This site posed the problem of covering a greasy helical surface interspersed with acidic and polar side chains, which are costly to bury without a partner. The target was a bacterial bAvd-like domain-containing protein, and the binder was a nanobody, numbered sequentially along its chain.

Target sequence: MSLDKLQVYTKTSDYMCWLFPITTAFPKAQRFVLAQRIENTVLSIIECIIESNASRQKVPLIRQALTKLEVLQVLMRFAKDQRFVSLKQYEISSQRLAEIGRLLGGWMRQARQHESRSNPHAQSKPLGGQFGNPG

Starting nanobody: QVQLVETGGGLVQAGGSLRLSCAASGNILRIFMAGWFRQAPGKQRELVAAINIVGSVYYADSVKGRFTISRDNTKGSVYLQMNSLKPEDTAVYYCAAWVRLSRGGFQLYWGRGTQVTVSS

Here is the predicted structure of the unmutated complex.
Amino acid sequence: MSLDKLQVYTKTSDYMCWLFPITTAFPKAQRFVLAQRIENTVLSIIECIIESNASRQKVPLIRQALTKLEVLQVLMRFAKDQRFVSLKQYEISSQRLAEIGRLLGGWMRQARQHESRSNPHAQSKPLGGQFGNPG
Amino acid sequence: QVQLVETGGGLVQAGGSLRLSCAASGNILRIFMAGWFRQAPGKQRELVAAINIVGSVYYADSVKGRFTISRDNTKGSVYLQMNSLKPEDTAVYYCAAWVRLSRGGFQLYWGRGTQVTVSS
């Protein structure tokens, strides 16, 4: 699929564009420590998304992106606690990252379903699902 | 070694136009995000415009409708078309980019800047 039509890609790229002026405004000492970590984490998520789009085995790469997203949420909370971002900026970030997380989760479910349908004629309807049954 | 080089600055009358170019050299796979910052004497550096890898753009309010950022992914170049220039646009303009290195990783690079002077 073309990257410009992949919603999780465009939303993550737009998040980075929104983030760019915020981390650049961090105090100089914190730009080389916290700002760089935040920026590199977002770039790593974007890279995982690009690789997943080009891969037949998407689930491990999407899982990597989800793990990095959790790290990013922690880093943004720390930036808010240290007052390098405002409460309003933190709320916007949380809303955007939550949307990205939902898109990654949906993509992973879709990728798992595609891998399990290697043969349409197979009687591969397994017993209850992992997510819906253990309740 | 990766370097960003700005060109296109200069002196222009108010109402005039300039086009800034930012060329990346060295061992680069891809610019993931790039932007133009400016700094006037005695002021803090500010983001003017940015463009991400899918072409989505951001503009500072002070330049919306007058400036246009664009990129050429084939050449690894980033451009800033500046129209209807005002004396308050006078500053050193810096290109900045997050760049994917050929040997792996991401690195933020800054250009050395190009002077833009808008006379009244």

All structures and binding outcomes were computed rather than measured. At the start, the binder's CDR1 covered two hydrophobic patches on the target, M16/C17/F20 and L43/I46/I50. CDR2 met target Y9 and S13, CDR3 reached from M16 to E47, and framework residues lay against F20, P21 and T24. Each variant was built on the best design so far, the incumbent, and compared with it.

With N52S in CDR2, predicted affinity improved over the starting design. The asparagine had rested against target S13, whereas the serine only grazed S13 and C17. Binder S56, Y58 and R100 gained packing against target D14, P21 and E47, respectively, so the smaller residue may have let its neighbours settle. N52S was carried forward.

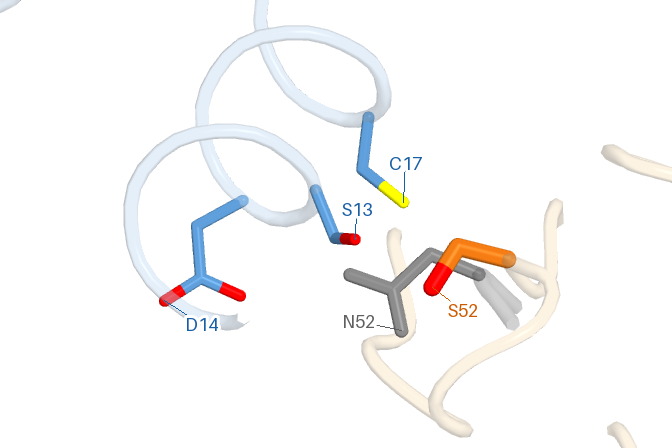
N52S is shown near target S13, D14 and C17, with the old side chain gray, the new one orange and target residues blue. Only one of the repeated predictions is pictured each time, with dashes for its possible hydrogen bonds; the text counts only contacts that most of the models share.

As a result of I53F in CDR2 and W98N in CDR3, much predicted affinity was lost. The isoleucine had met target Y9, and the tryptophan had spanned F20, E39 and L43. The variant could not be placed reliably. Losing the broad indole ring was a plausible cause, but the two substitutions were not separated.

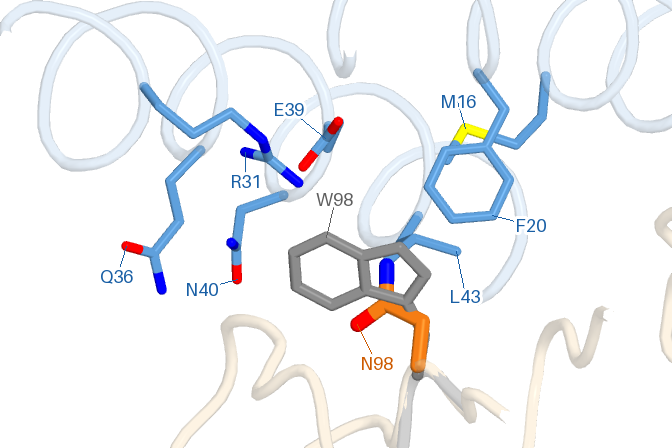
W98N is overlaid on the earlier pose near target F20, E39 and L43.

The modelled interface after Y58G in CDR2 was less stable. The tyrosine had covered target C17 and P21, while glycine merely brushed Y9 and S13 in a shifted pose. Binder S56 also lost target D14, and W98 lost E39, suggesting that this side chain helped set the binder's orientation.

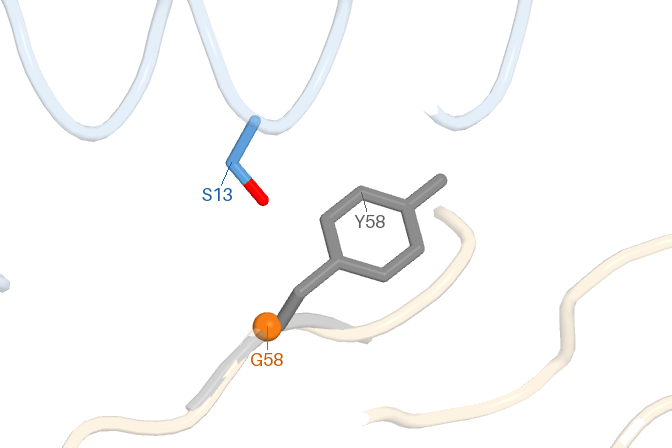
Y58G is shown near target S13, with the old binder overlaid on the new pose.

M33F in CDR1 seemed to help predicted binding. Both side chains contacted target M16, C17 and F20, so the partners alone did not explain the gain. A rigid aromatic ring may have filled this nonpolar patch better than flexible methionine. M33F joined the incumbent.

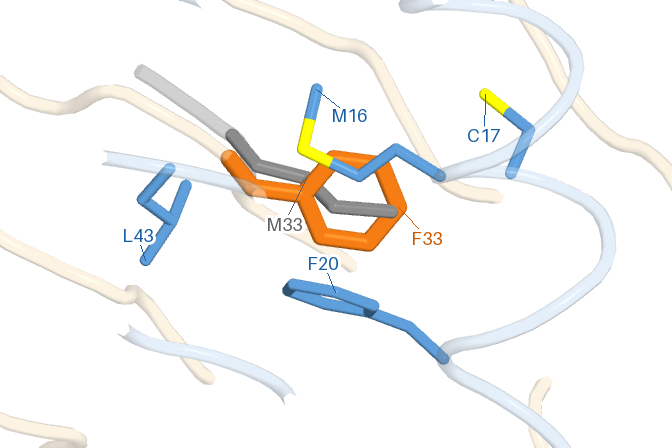
M33F is shown among target M16, C17, F20 and L43.

The prediction placed W98V far below the incumbent. The tryptophan had lain against target F20, E39 and L43 and hydrogen-bonded to E39, and no dependable pose remained without it. Valine kept the hydrophobicity but offered neither the reach nor the side-chain donor, either of which may have mattered.

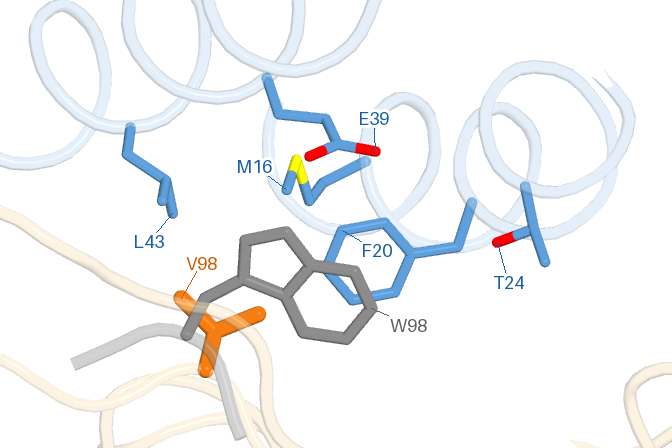
W98V is shown near target F20, E39 and L43.

With S52T, S56T and V57Y in CDR2 and R100M in CDR3, predicted affinity diminished sharply. Both serines had hydrogen-bonded to target S13, the valine had skimmed C17, and the arginine had formed a salt bridge with E47. The variant's placement was uncertain, so crowding in CDR2 could not be distinguished from loss of the charge pair.

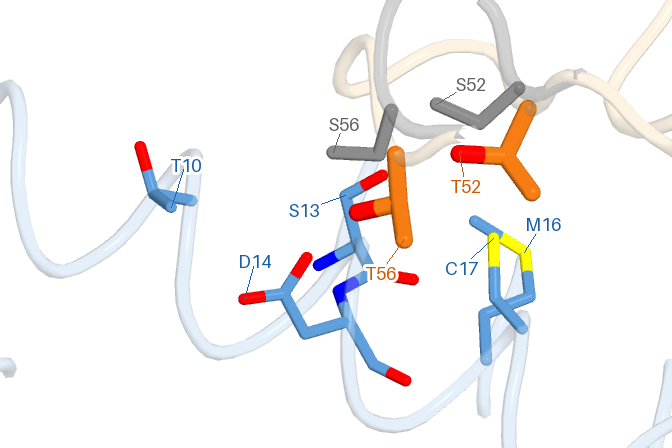
S52T and S56T are overlaid on the earlier pose near target S13, D14 and C17.

As a result of Y58G, now on the incumbent carrying F33, predicted affinity fell steeply. Glycine gave up target C17 and P21 and found no lasting partner. As the pose shifted, binder F33 left target C17 and picked up L43 and I46, while W98 again lost E39. This strengthened the inference that a side chain at 58 helped align the binder.

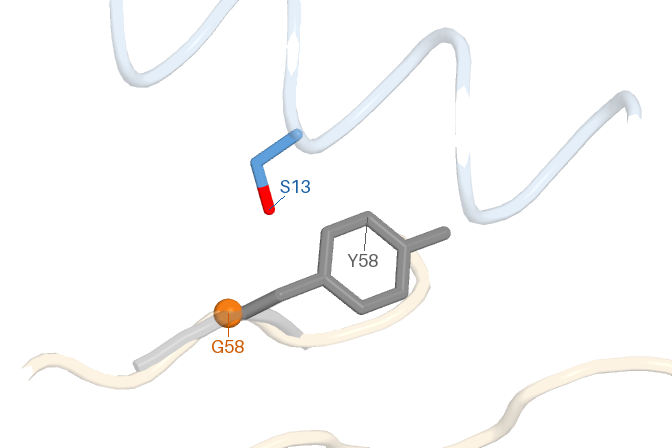
Y58G is shown near target S13, with the old binder superimposed on the new pose.

The interface after S52R and R100I was predicted to be far less stable. These substitutions removed the serine hydroxyl that had bonded to target S13 and the charge that had paired with E47, and no credible pose emerged. Arginine may have been too bulky at 52, although its effect was not isolated.

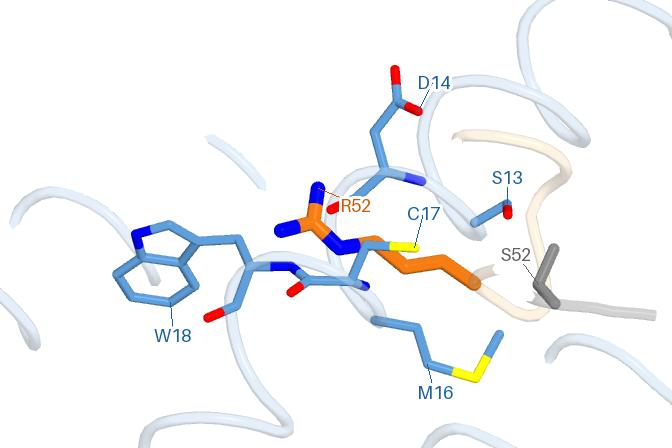
S52R is overlaid on the earlier pose near target S13, D14 and C17.

R100F alone seemed to hurt predicted binding badly. The arginine had both lain against target E47 and paired with its charge, and the phenylalanine variant had no reliable placement. A nonpolar ring was presumably a poor substitute beside that carboxylate.

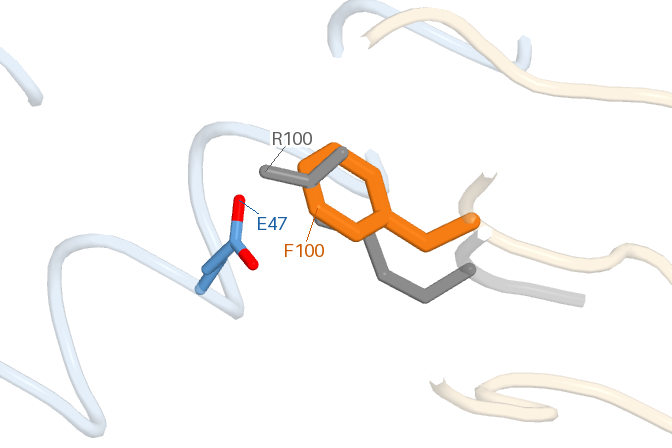
R100F is overlaid on the earlier pose beside target E47.

The combination of F32A and F33L in CDR1, Y58F in CDR2 and F106W in CDR3 was predicted to bind far more weakly than the incumbent. Binder F32 had covered target L43, I46, E47 and I50, but alanine only just reached L43. L33 kept the same partners, F58 held P21 but lost C17, and W106 held L43 but lost N40 and E47. Coverage thinned in several places, so no single substitution could be blamed.

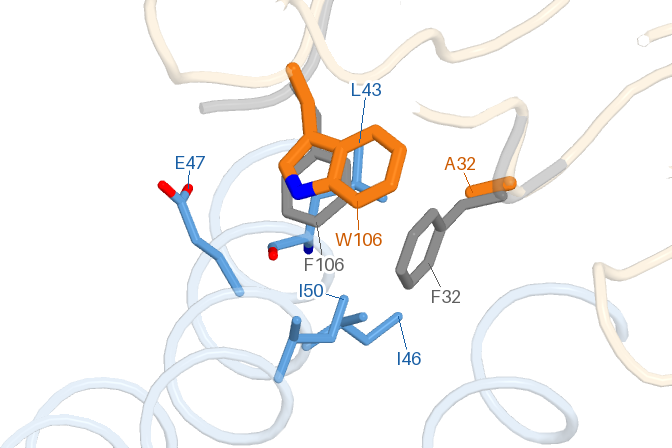
F32A and F106W are shown near target L43, I46, E47 and I50, with the old binder overlaid on the new pose.

With F32I, predicted affinity dropped far below the incumbent's. Replacing the ring that had spanned target L43, I46, E47 and I50 left no trustworthy pose. Isoleucine was also hydrophobic, which suggested that this patch needed the reach or flat face of an aromatic residue.

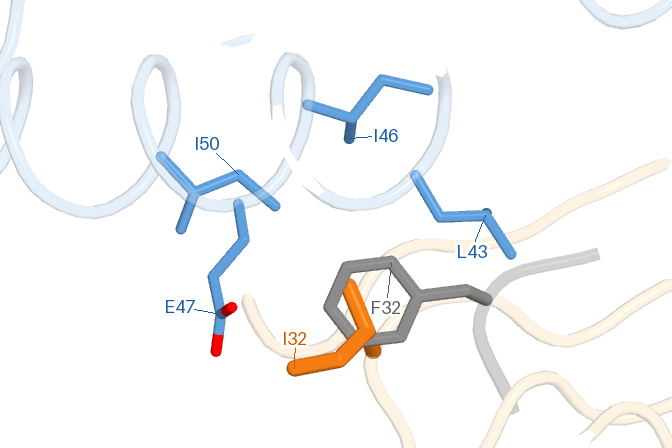
F32I is shown near target L43, I46, E47 and I50.

As a result of R100N, a large amount of predicted affinity was lost. The short, neutral asparagine made no persistent target contact in place of the salt bridge to E47, and new packing between binder W98 and target M16 did not compensate. Polarity alone apparently could not replace arginine in this incumbent.

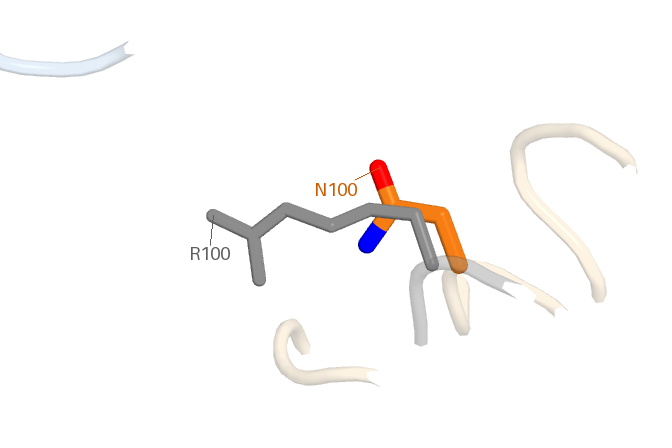
R100N is shown with the old binder overlaid on the new pose and no target residue close enough to draw.

The modelled interface after V54E and Y58M in CDR2 was much less stable. The valine had met target Y9 and the tyrosine C17 and P21, and the variant could not be positioned with confidence. Either a charge at a nonpolar contact or the loss of the ring could have been responsible.

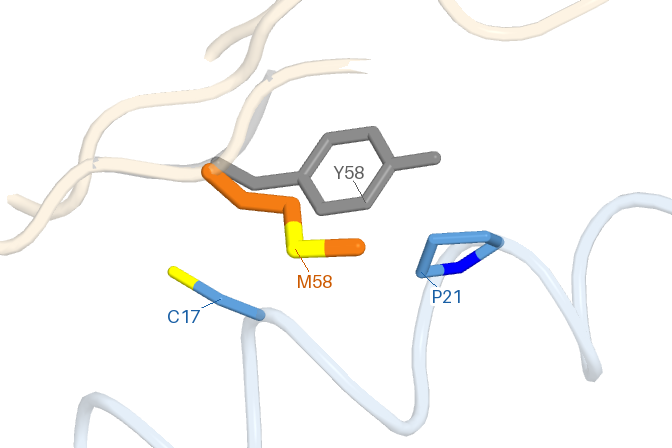
Y58M is overlaid on the earlier pose near target C17 and P21.

Y58N with G105K in CDR3 seemed to help predicted binding. Asparagine kept target C17 but released P21, while lysine lightly touched N40, where glycine had had no regular partner. The pose shifted, bringing binder F37 onto target P21, moving F33 from F20 toward L43, and letting S52 hydrogen-bond to Y9. A ring at 58 was therefore dispensable in this setting, though neither substitution could be credited alone. Both were carried forward.

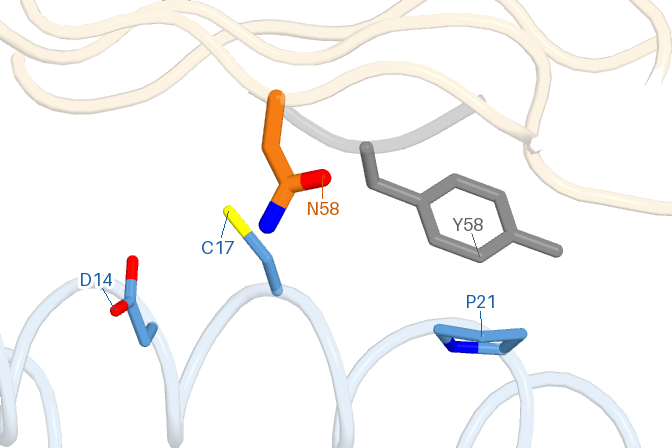
Y58N is shown near target D14, C17 and P21.

The prediction put K105P far below the incumbent. Proline grazed target N40 just as lysine had, but binder R103 lost its packing and salt bridge with target E51, and F37 lost P21. Proline's constrained backbone may have reshaped CDR3 and displaced R103.

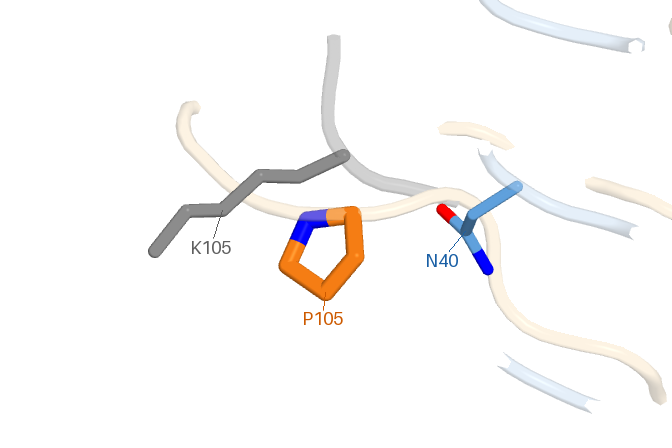
K105P is shown beside target N40.

With F32Y, V57T, N58Y and R100P, predicted affinity improved over the incumbent. Y32 kept the phenylalanine's partners, T57 brushed target C17, and the restored Y58 traded C17 for P21. Binder F33 returned from target L43 to F20, L47 gained F20, F37 released P21, and S52 exchanged its bond to Y9 for contact with S13. P100 made no stable target contact, so the salt bridge to E47 was not indispensable in this combination. The gain could not be assigned to any one substitution, and all four were kept.

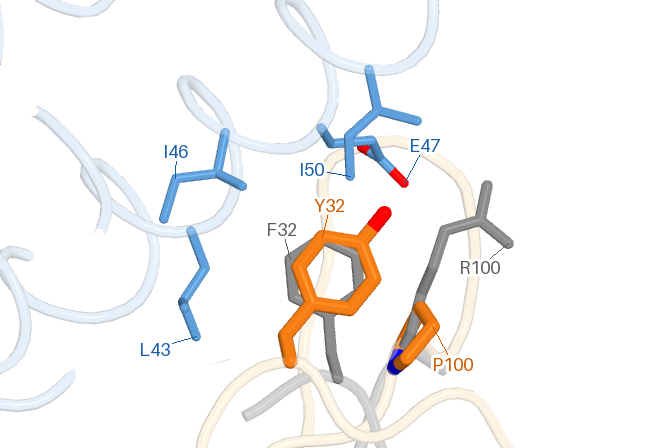
F32Y and R100P are shown with target L43, I46, E47 and I50.

That variant was the best overall, with a confidently modelled interface and far better predicted binding than the start. It carried F32Y, M33F, N52S, V57T, R100P and G105K.

Final nanobody: QVQLVETGGGLVQAGGSLRLSCAASGNILRIYFAGWFRQAPGKQRELVAAISIVGSTYYADSVKGRFTISRDNTKGSVYLQMNSLKPEDTAVYYCAAWVPLSRGKFQLYWGRGTQVTVSS

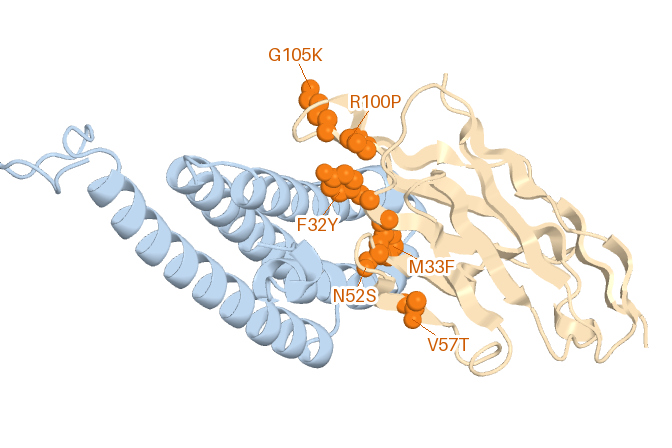
The final complex is shown with the target pale blue, the binder pale orange and side chains that differ from the start as orange spheres.

For this target, the predictions favored aromatic residues at binder position 32, over target L43, I46 and I50, and at 33, over M16, C17 and F20. They also favored tryptophan at 98 beside E39 and L43, and a small serine at 52 near S13. Binder I53 and V54 covered target Y9, and framework F37 and L47 covered F20, though none was tested alone. Position 58 accepted tyrosine or, alongside K105, asparagine.

The best design met the polar rim through binder S56 with target D14, R103 with E51 and Q64, and the backbones of G104 with S44 and E47 and of F106 with N40. The predictions argued against branched aliphatic replacements at 32 or 98, glycine at 58 and proline at 105. They also disfavored replacing R100 on its own with phenylalanine or asparagine, while proline there was supported only together with its accompanying substitutions.